# Substitutions in a minibinder against a Heliobacteriaceae thioredoxin family protein

Target, a thioredoxin family protein from Heliobacteriaceae: MDLLRSSSFDKVIANHDVYVVKFYTNWCPDCIRTEKGFRELASAYGDKARFGTVDAEEAASLAQNHGVRGIPTVIVFRQGKEIKRLLSKDAKTKEQIDDFLQQVLI

Starting design, a 73-residue minibinder: NDDEDESEEERRLRREARRLLRQLRRLIRRRRKSRAIKERYRRIAALVEYISDSPAEAVERLQFLMRSFLEAQ

Backbone model:
Amino acid sequence: MDLLRSSSFDKVIANHDVYVVKFYTNWCPDCIRTEKGFRELASAYGDKARFGTVDAEEAASLAQNHGVRGIPTVIVFRQGKEIKRLLSKDAKTKEQIDDFLQQVLI
Amino acid sequence: NDDEDESEEERRLRREARRLLRQLRRLIRRRRKSRAIKERYRRIAALVEYISDSPAEAVERLQFLMRSFLEAQ
């Protein structure tokens, strides 16, 4: 699972057929709570997508440019284009994120 | 920048979040911490309202951030 930076984000996303990104901060309780679950999902879906994270505190401009208004936010890209996102109100548990990934990746 | 009408409870919580944000900024200014820690928490303070889904989340996060700042070395 990749840690994406502002300088490489667009290139990394474009170089994969399907890429899943979670925007987080280290001071967000929901982000902390879902951290382990997201890593487990990255392993479980590794044959369908590449997974990475963005620290929205470090890369605030990147988060703003993608219209990320709540954290955690999960965005799925296909061939460098955003195809769907899971808003933070619906991304509070591993199960919610898993349900979203099933709908988008399978 | 949401144009949606807020309930009275949401307006109350938004006022509380703004009060806590001012308190956090005052704390950052007045406490003895390294420049790096202060700069980090100024960035966090500028970001917290933008990336919170609701005033209630902003309040919760601001309370956590004030404790975290006091503990930071």
């Amino acid at each position: 699972m990749d840690l994406l930076r502002s300088s490489s984000f667009d290139k990394v996303i474009a170089n994969h057929d399907v890429y899943v990104v979670k925007f987080y901060t280290n001071w967000c309780p929901d982000c902390i709570r879902t951290e382990k679950g997201f890593r487990e999902l990255a392993s479980a879906y590794g044959d369908k997508a590449r997974f990475g994270t963005v620290d929205a505190e470090e890369a605030a401009s990147l988060a703003q440019n993608h219209g990320v208004r709540g954290i955690p936010t999960v965005i799925v890209f296909r061939q460098g284009k955003e195809i769907k996102r899971l808003l933070s109100k619906d991304a509070k548990t591993k199960e919610q994120i898993d349900d979203f990934l099933q709908q988008v990746l399978i | 920048n949401d144009d949606e009408d807020e309930s009275e409870e949401e307006r109350r919580l938004r006022r509380e979040a703004r009060r806590l944000l001012r308190q956090l900024r005052r704390l950052i200014r007045r406490r003895r911490k390294s420049r790096a820690i202060k700069e980090r928490y100024r960035r966090i303070a500028a970001l917290v309202e933008y990336i919170s889904d609701s005033p209630a989340e902003a309040v919760e996060r601001l309370q956590f951030l004030m404790r975290s700042f006091l503990e930071a070395q």

The site on the target included the loop from Thr25 to Cys28, which carries Trp27, and the adjoining helical residues Pro29, Asp30, Ile32 and Arg33. Target Ala56, Glu57 and Ala60, the loop from Val68 to Ile71, and Ser88, Lys89 and Lys92 completed it.

All structures and outcomes here were computed rather than measured, and real binding may differ.

## Trial 1: I44R

I44R, in binder helix 2, was predicted to boost binding and gave the new running best. The starting design could not be placed reliably on the target. In the variant, Arg44 lay against target Trp27 and formed a salt bridge with target Glu57. Arginine probably suited this spot because its long stem can cover an aromatic ring while its charged tip reaches a carboxylate.

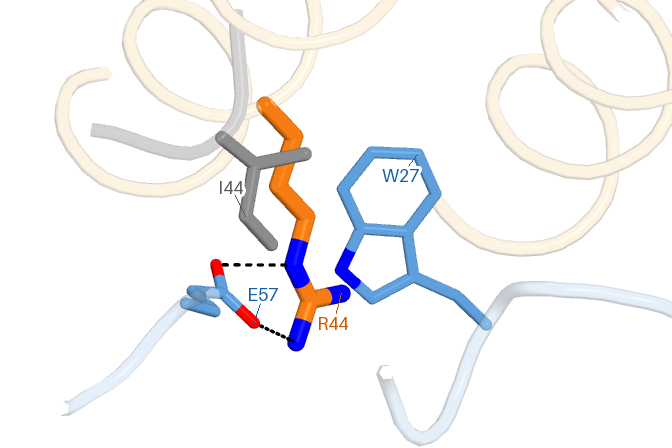
I44R beside target Trp27 and Glu57, with the old side chain gray, the new one orange and target residues blue. Dashes in these pictures mark polar contacts in a single prediction; the description keeps to bonds found in a majority of the models.

## Trial 2: R44N

R44N underperformed the running best in silico. Arginine's contacts with target Trp27 and Glu57 gave way to an uncertain binding mode. Asparagine is short and neutral, so it likely replaced neither the packing nor the charge pairing.

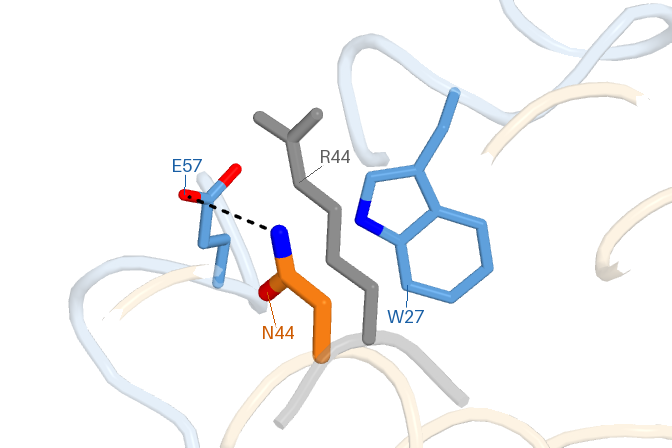
R44N with target Trp27 and Glu57.

## Trial 3: L65K

In binder helix 3, L65K was predicted to be strongly deleterious. Leu65 had rested on target Trp27, and the variant had no dependable placement. Partly burying a charged amine against that ring was probably costly.

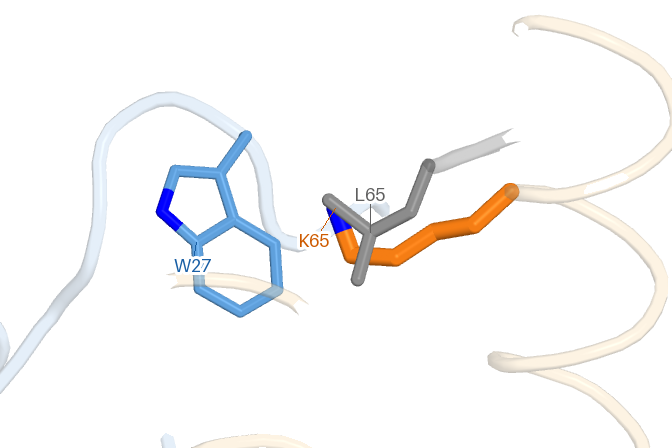
L65K next to target Trp27.

## Trial 4: L65F

The L65F variant scored below the running best, and its position on the target was unresolved. Phenylalanine kept the site hydrophobic, which suggested that shape also mattered: a rigid ring may fit against target Trp27 less well than leucine.

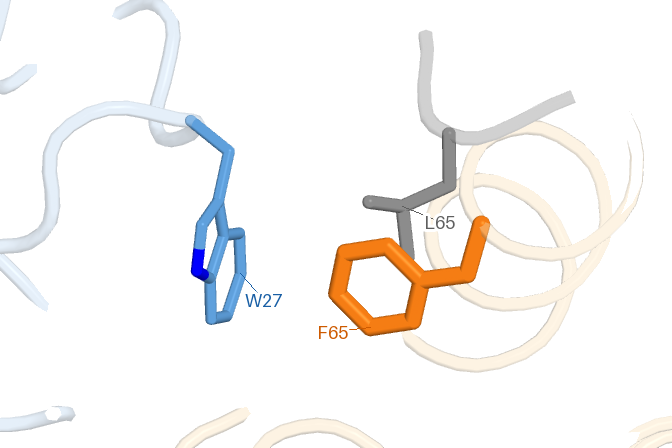
L65F with target Trp27.

## Trial 5: L65D

L65D was predicted to diminish binding sharply, and no convincing complex emerged. Aspartate offers little nonpolar surface for target Trp27, and its carboxylate would presumably have to shed water to sit where leucine had.

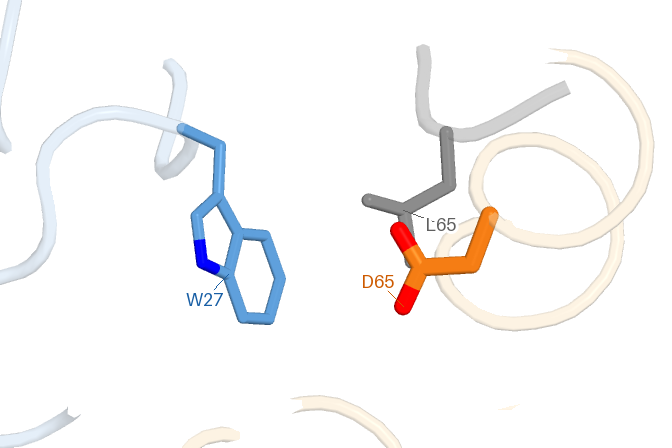
L65D beside target Trp27.

## Trial 6: R44F

R44F scored far below the running best, leaving the binding mode undefined. Phenylalanine could in principle touch target Trp27, but it cannot pair with target Glu57. Aromatic bulk seemed a poor replacement for arginine's reach and charge.

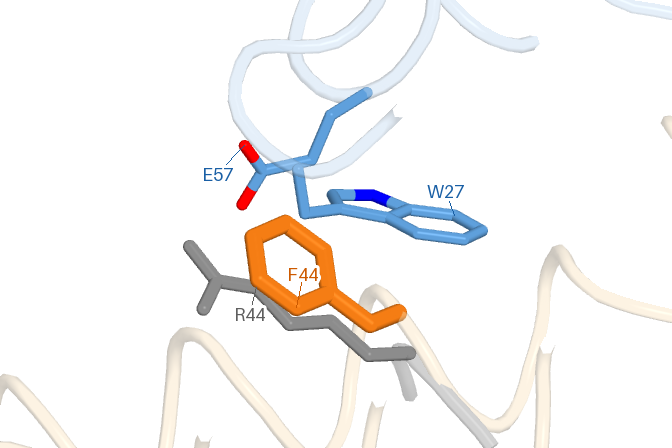
R44F near target Trp27 and Glu57.

## Trial 7: L65E

With L65E, the design was predicted to bind much more weakly, and it lacked a reliable placement. Glutamate's extra length over aspartate brought no rescue. Charges of both signs had now fared badly, pointing to a need for nonpolar contact with target Trp27.

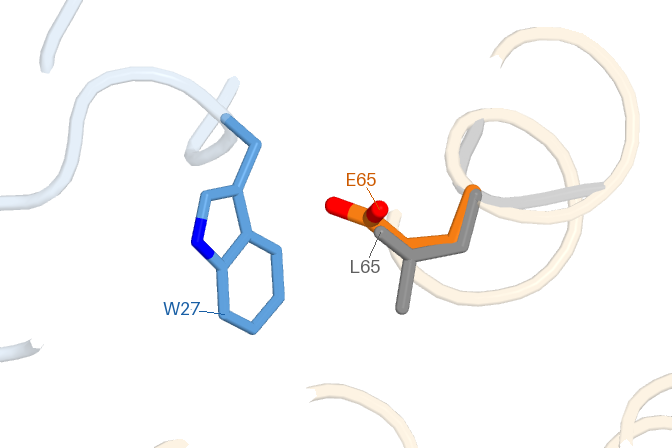
L65E and target Trp27, with the variant laid onto the earlier design's pose.

## Trial 8: R44N and R61V

Together, R44N and R61V were predicted to be deleterious. Binder Arg61, in helix 3, had formed a salt bridge with target Asp30 and a hydrogen bond to the backbone of target Ile71. Valine's side chain can make neither, and Arg44's hold on target Trp27 and Glu57 was removed too. The complex became uncertain, but R44N alone had already done that, so valine's own effect was unclear.

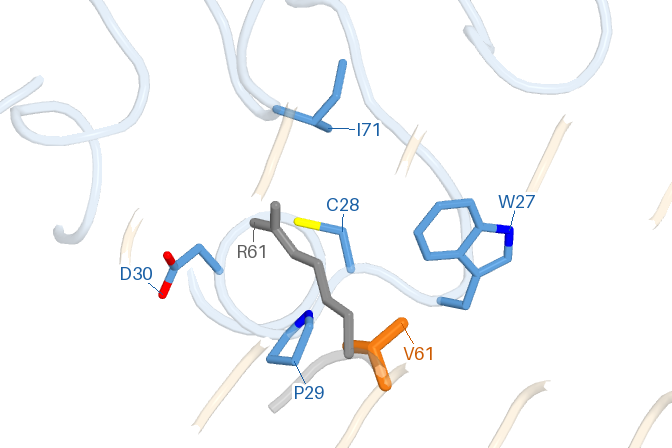
R61V among target Trp27, Cys28, Pro29, Asp30 and Ile71.

## Trial 9: Y50E

Y50E, in binder helix 2, was predicted to be neutral and was not kept. Tyr50 had leaned on target Gln64 and Arg69 and hydrogen-bonded to the backbones of target Gln64 and Val68. Glu50 only grazed target Val68 and Arg69. Elsewhere, binder Glu57 gained a hydrogen bond to target Ser88, while binder Arg61 lost its salt bridge to target Asp30. The tyrosine's contacts were apparently dispensable or compensated.

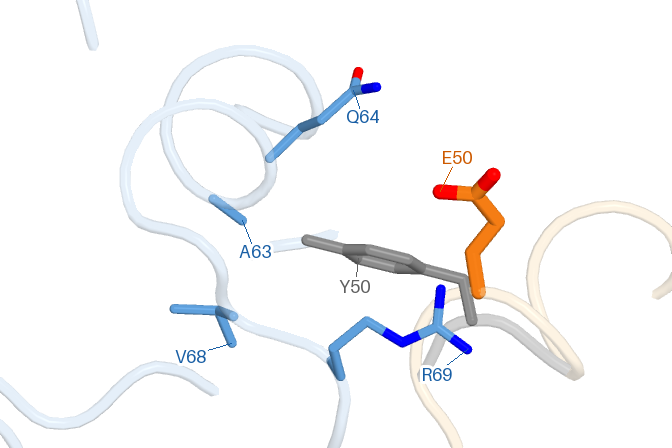
Y50E with target Ala63, Gln64, Val68 and Arg69.

## Trial 10: R44M

The R44M variant was predicted to bind more weakly and could not be positioned with confidence. Methionine resembles arginine's flexible stem and might still cover target Trp27, so the missing charge for target Glu57 was a plausible cause.

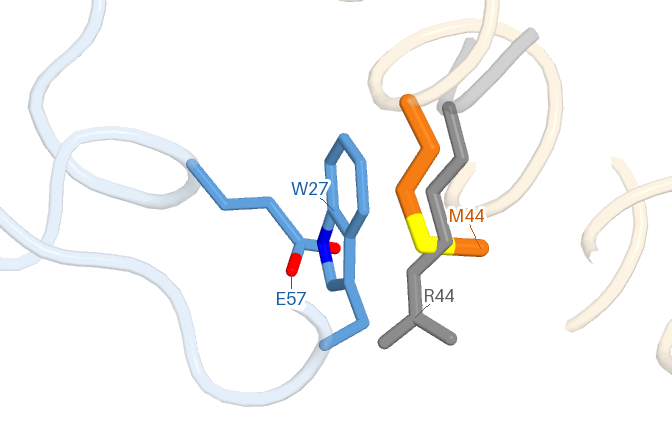
R44M beside target Trp27 and Glu57.

## Trial 11: Y50F and E60D

Y50F with E60D outperformed the running best in silico, and both were carried forward. Phe50 gave up tyrosine's hydrogen bonds and its contact with target Arg69, settling against target Ala63 and Gln64. In binder helix 3, Glu60 had touched target Pro29 and paired with target Arg33, but sat near the like charge of target Asp30. The shorter Asp60 only brushed that proline. Target Ser88 also traded a hydrogen bond with binder Asp53 for one with binder Glu57.

Better nonpolar packing or reduced repulsion may have helped, but neither substitution was tested alone.

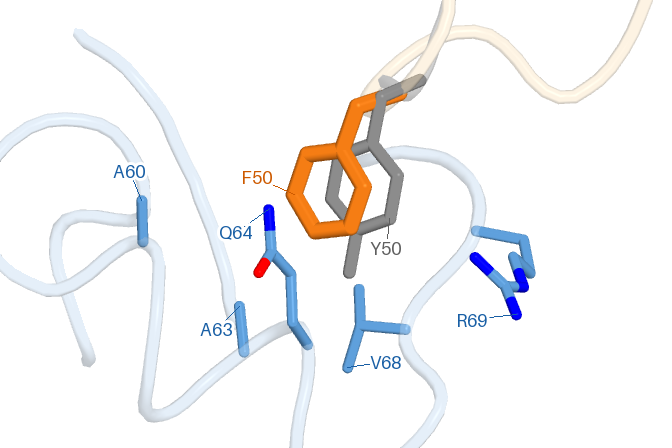
Y50F with target Ala60, Ala63, Gln64, Val68 and Arg69.

## Trial 12: S52A and E57S

The pair S52A and E57S was predicted to diminish binding greatly. Ser52, in the binder loop between helices 2 and 3, had lightly touched target Arg69 and Gly70. Binder Glu57, in helix 3, had hydrogen-bonded to target Ser88 and paired with target Lys92, despite lying near target Asp30. Losing those polar links might explain why the variant had no clear binding mode, though S52A could have contributed.

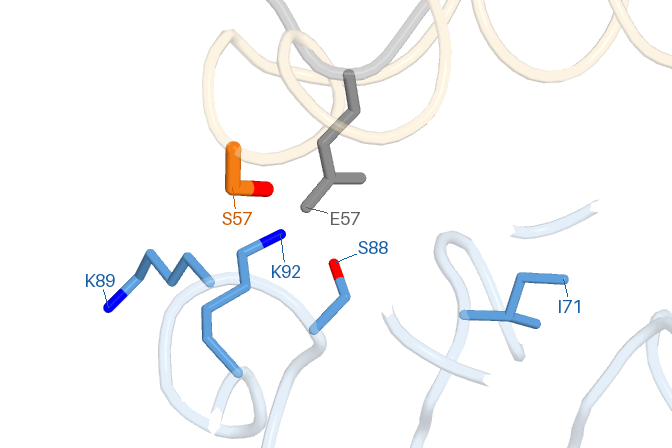
E57S with target Ile71, Ser88, Lys89 and Lys92, the variant laid onto the earlier design's pose.

## Trial 13: R44V

R44V underperformed by a wide margin in silico, with no trustworthy placement. Small, branched and uncharged, valine was probably unable to span target Trp27 and Glu57 as arginine had.

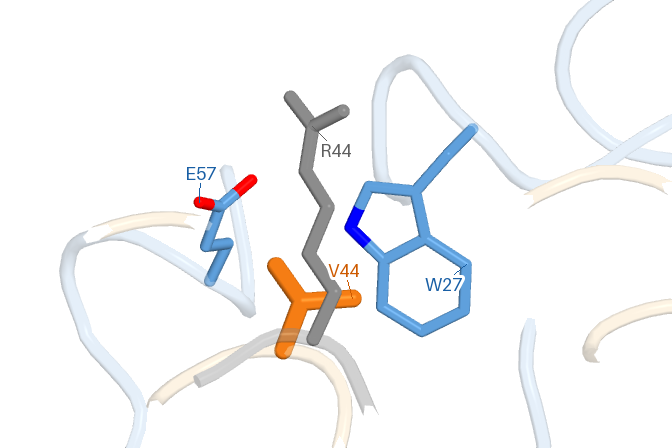
R44V near target Trp27 and Glu57.

## Trial 14: R44I

R44I, a return to the starting residue, scored far below the running best. The binding mode was again uncertain, suggesting that binder Phe50 and Asp60 could not make up for losing arginine's contacts with target Trp27 and Glu57.

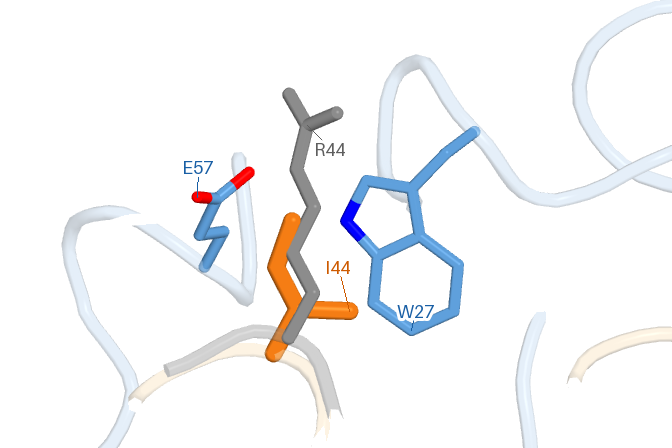
R44I alongside target Trp27 and Glu57.

## Trial 15: I51L

I51L, in binder helix 2, was predicted to be strongly beneficial and joined the running best. Leu51 kept isoleucine's packing with target Trp27 and Ile71 and its main-chain hydrogen bond to the latter, and also reached target Ala56. Binder Arg43 gained a hydrogen bond to the backbone of target Glu57, and binder Ser52 paired main chains with target Arg69. Against this, binder Phe50 left target Ala63, and binder Asp60 approached the like charge of target Asp30.

Moving the side-chain branch one carbon outward may have let the helix and its following loop seat more closely.

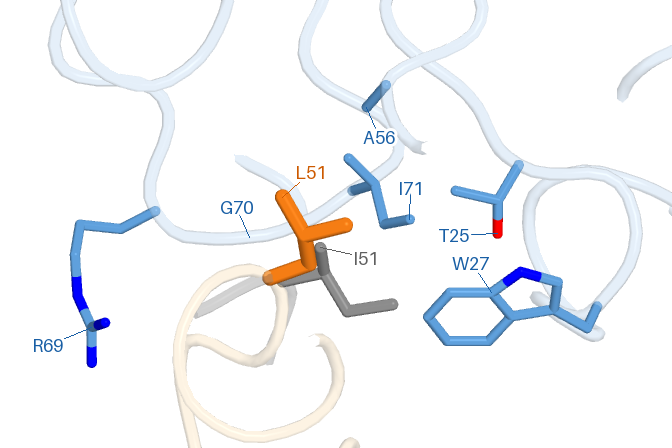
I51L among target Thr25, Trp27, Ala56, Arg69, Gly70 and Ile71.

## Trial 16: S52L and L65Y

The variant carrying S52L and L65Y was predicted to bind far more weakly. Leu52 kept the main-chain bond to target Arg69 and added packing there. Tyr65 hydrogen-bonded to target Glu57 in place of leucine's contact with target Trp27.

The binder shifted, and its Leu47, Leu51 and Asp53 gained contacts with target Ala56, Gly70 and Arg69, respectively. However, binder Arg44 and Leu47 came off target Trp27, and binder Arg43 lost its bond to target Glu57. The new contacts seemingly did not repay the lost tryptophan packing, although the two substitutions' effects could not be separated.

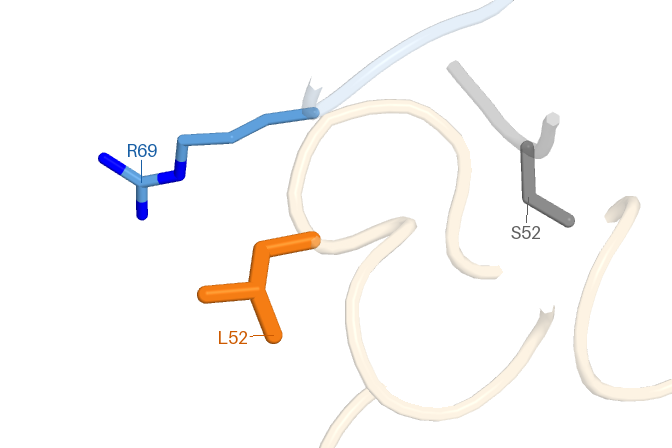
S52L and target Arg69, with the old binder laid onto the new pose.

## Trial 17: R40H

R40H, in binder helix 2, was predicted to be highly deleterious. Both arginine and histidine made only glancing contact with target Glu57, so the contacts did not explain the result.

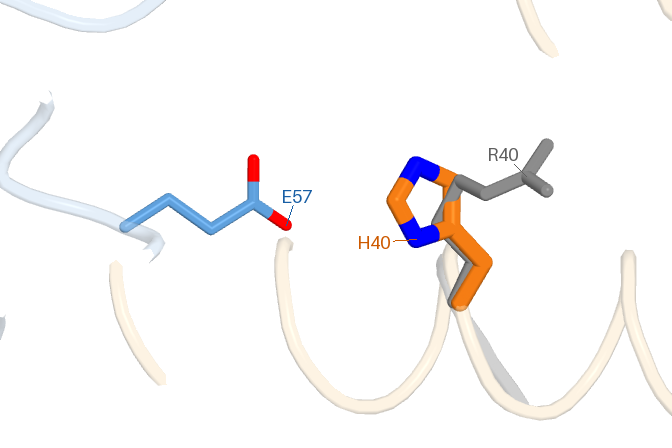
R40H near target Glu57.

## Trial 18: R61M

The R61M variant was predicted to bind more tightly and became the running best. Met61 preserved arginine's packing with target Trp27, Cys28 and Ile71. It gave up the salt bridge to target Asp30 and the hydrogen bond to target Ile71, but also removed a positive charge near target Lys92. Binder Asp53 gained a salt bridge with target Arg69. A flexible, neutral chain probably suited this largely nonpolar patch better than a charged one.

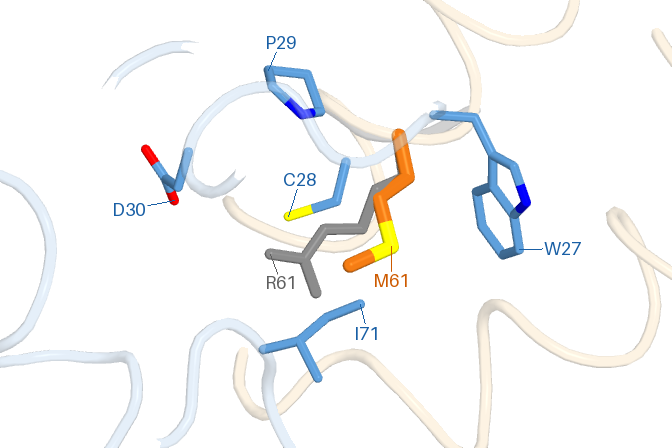
R61M with target Trp27, Cys28, Pro29, Asp30 and Ile71.

## Trial 19: M61W

M61W scored far below the running best. Trp61 retained the contacts with target Trp27, Cys28 and Ile71 and added target Pro29, while binder Asp53 lost its salt bridge to target Arg69. The rigid indole may have been too bulky for the neighboring interface to close properly.

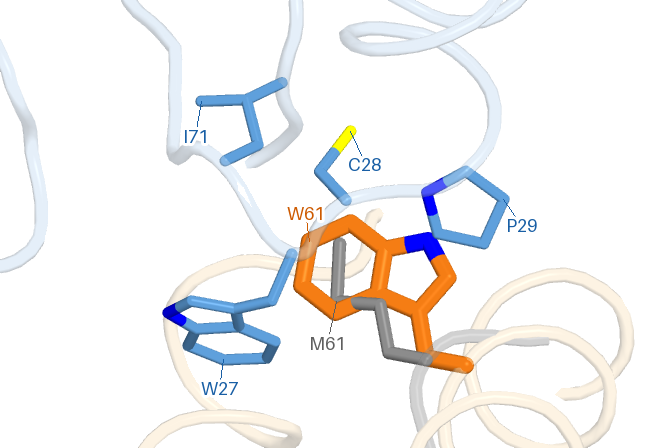
M61W with target Trp27, Cys28, Pro29 and Ile71.

## The final design

The best design came from trial 18 and carried I44R, Y50F, I51L, E60D and R61M. It scored far above the start, and its interface was predicted with confidence.

Final sequence: NDDEDESEEERRLRREARRLLRQLRRLIRRRRKSRAIKERYRRRAALVEFLSDSPAEAVDMLQFLMRSFLEAQ

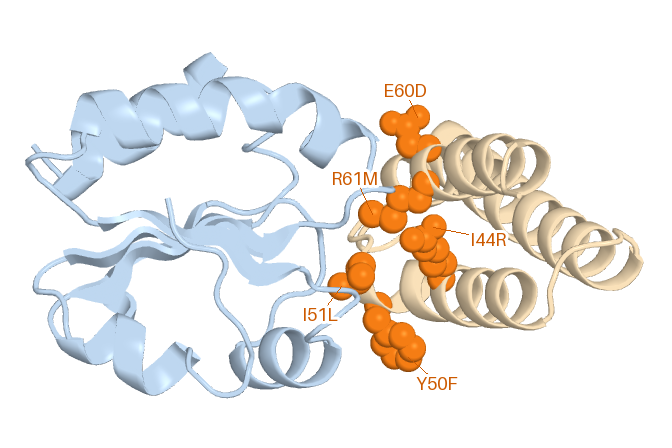
The whole final complex, with the target pale blue, the binder pale orange and side chains that differ from the start as orange spheres.

## What this target wants from a binder

The predictions favored a close nonpolar fit around target Trp27, supplied by binder Leu47, Val48, Leu51, Met61, Phe64, Leu65 and the stem of Arg44. Shape counted at these binder positions. Leucine was much preferred to isoleucine at 51, methionine to arginine or tryptophan at 61, and leucine to every alternative tried at 65. Position 44 favored arginine, which combined packing with a salt bridge to target Glu57.

Around this core, the favored model had main-chain hydrogen bonds from binder Leu51 and Ser52 to the target loop spanning Arg69 to Ile71. Acidic binder residues Asp53, Glu57 and Asp60 paired with target Arg69, Lys92 and Arg33, respectively, though none was tested alone. Binder position 50 appeared tolerant.

The predictions disfavored a charge at binder position 65, aromatic bulk at 44, 61 or 65, every tested replacement of Arg44 and, for unclear reasons, histidine at 40. They also disfavored the pairs S52A with E57S and S52L with L65Y, the second of which added contacts elsewhere but reduced the packing around target Trp27.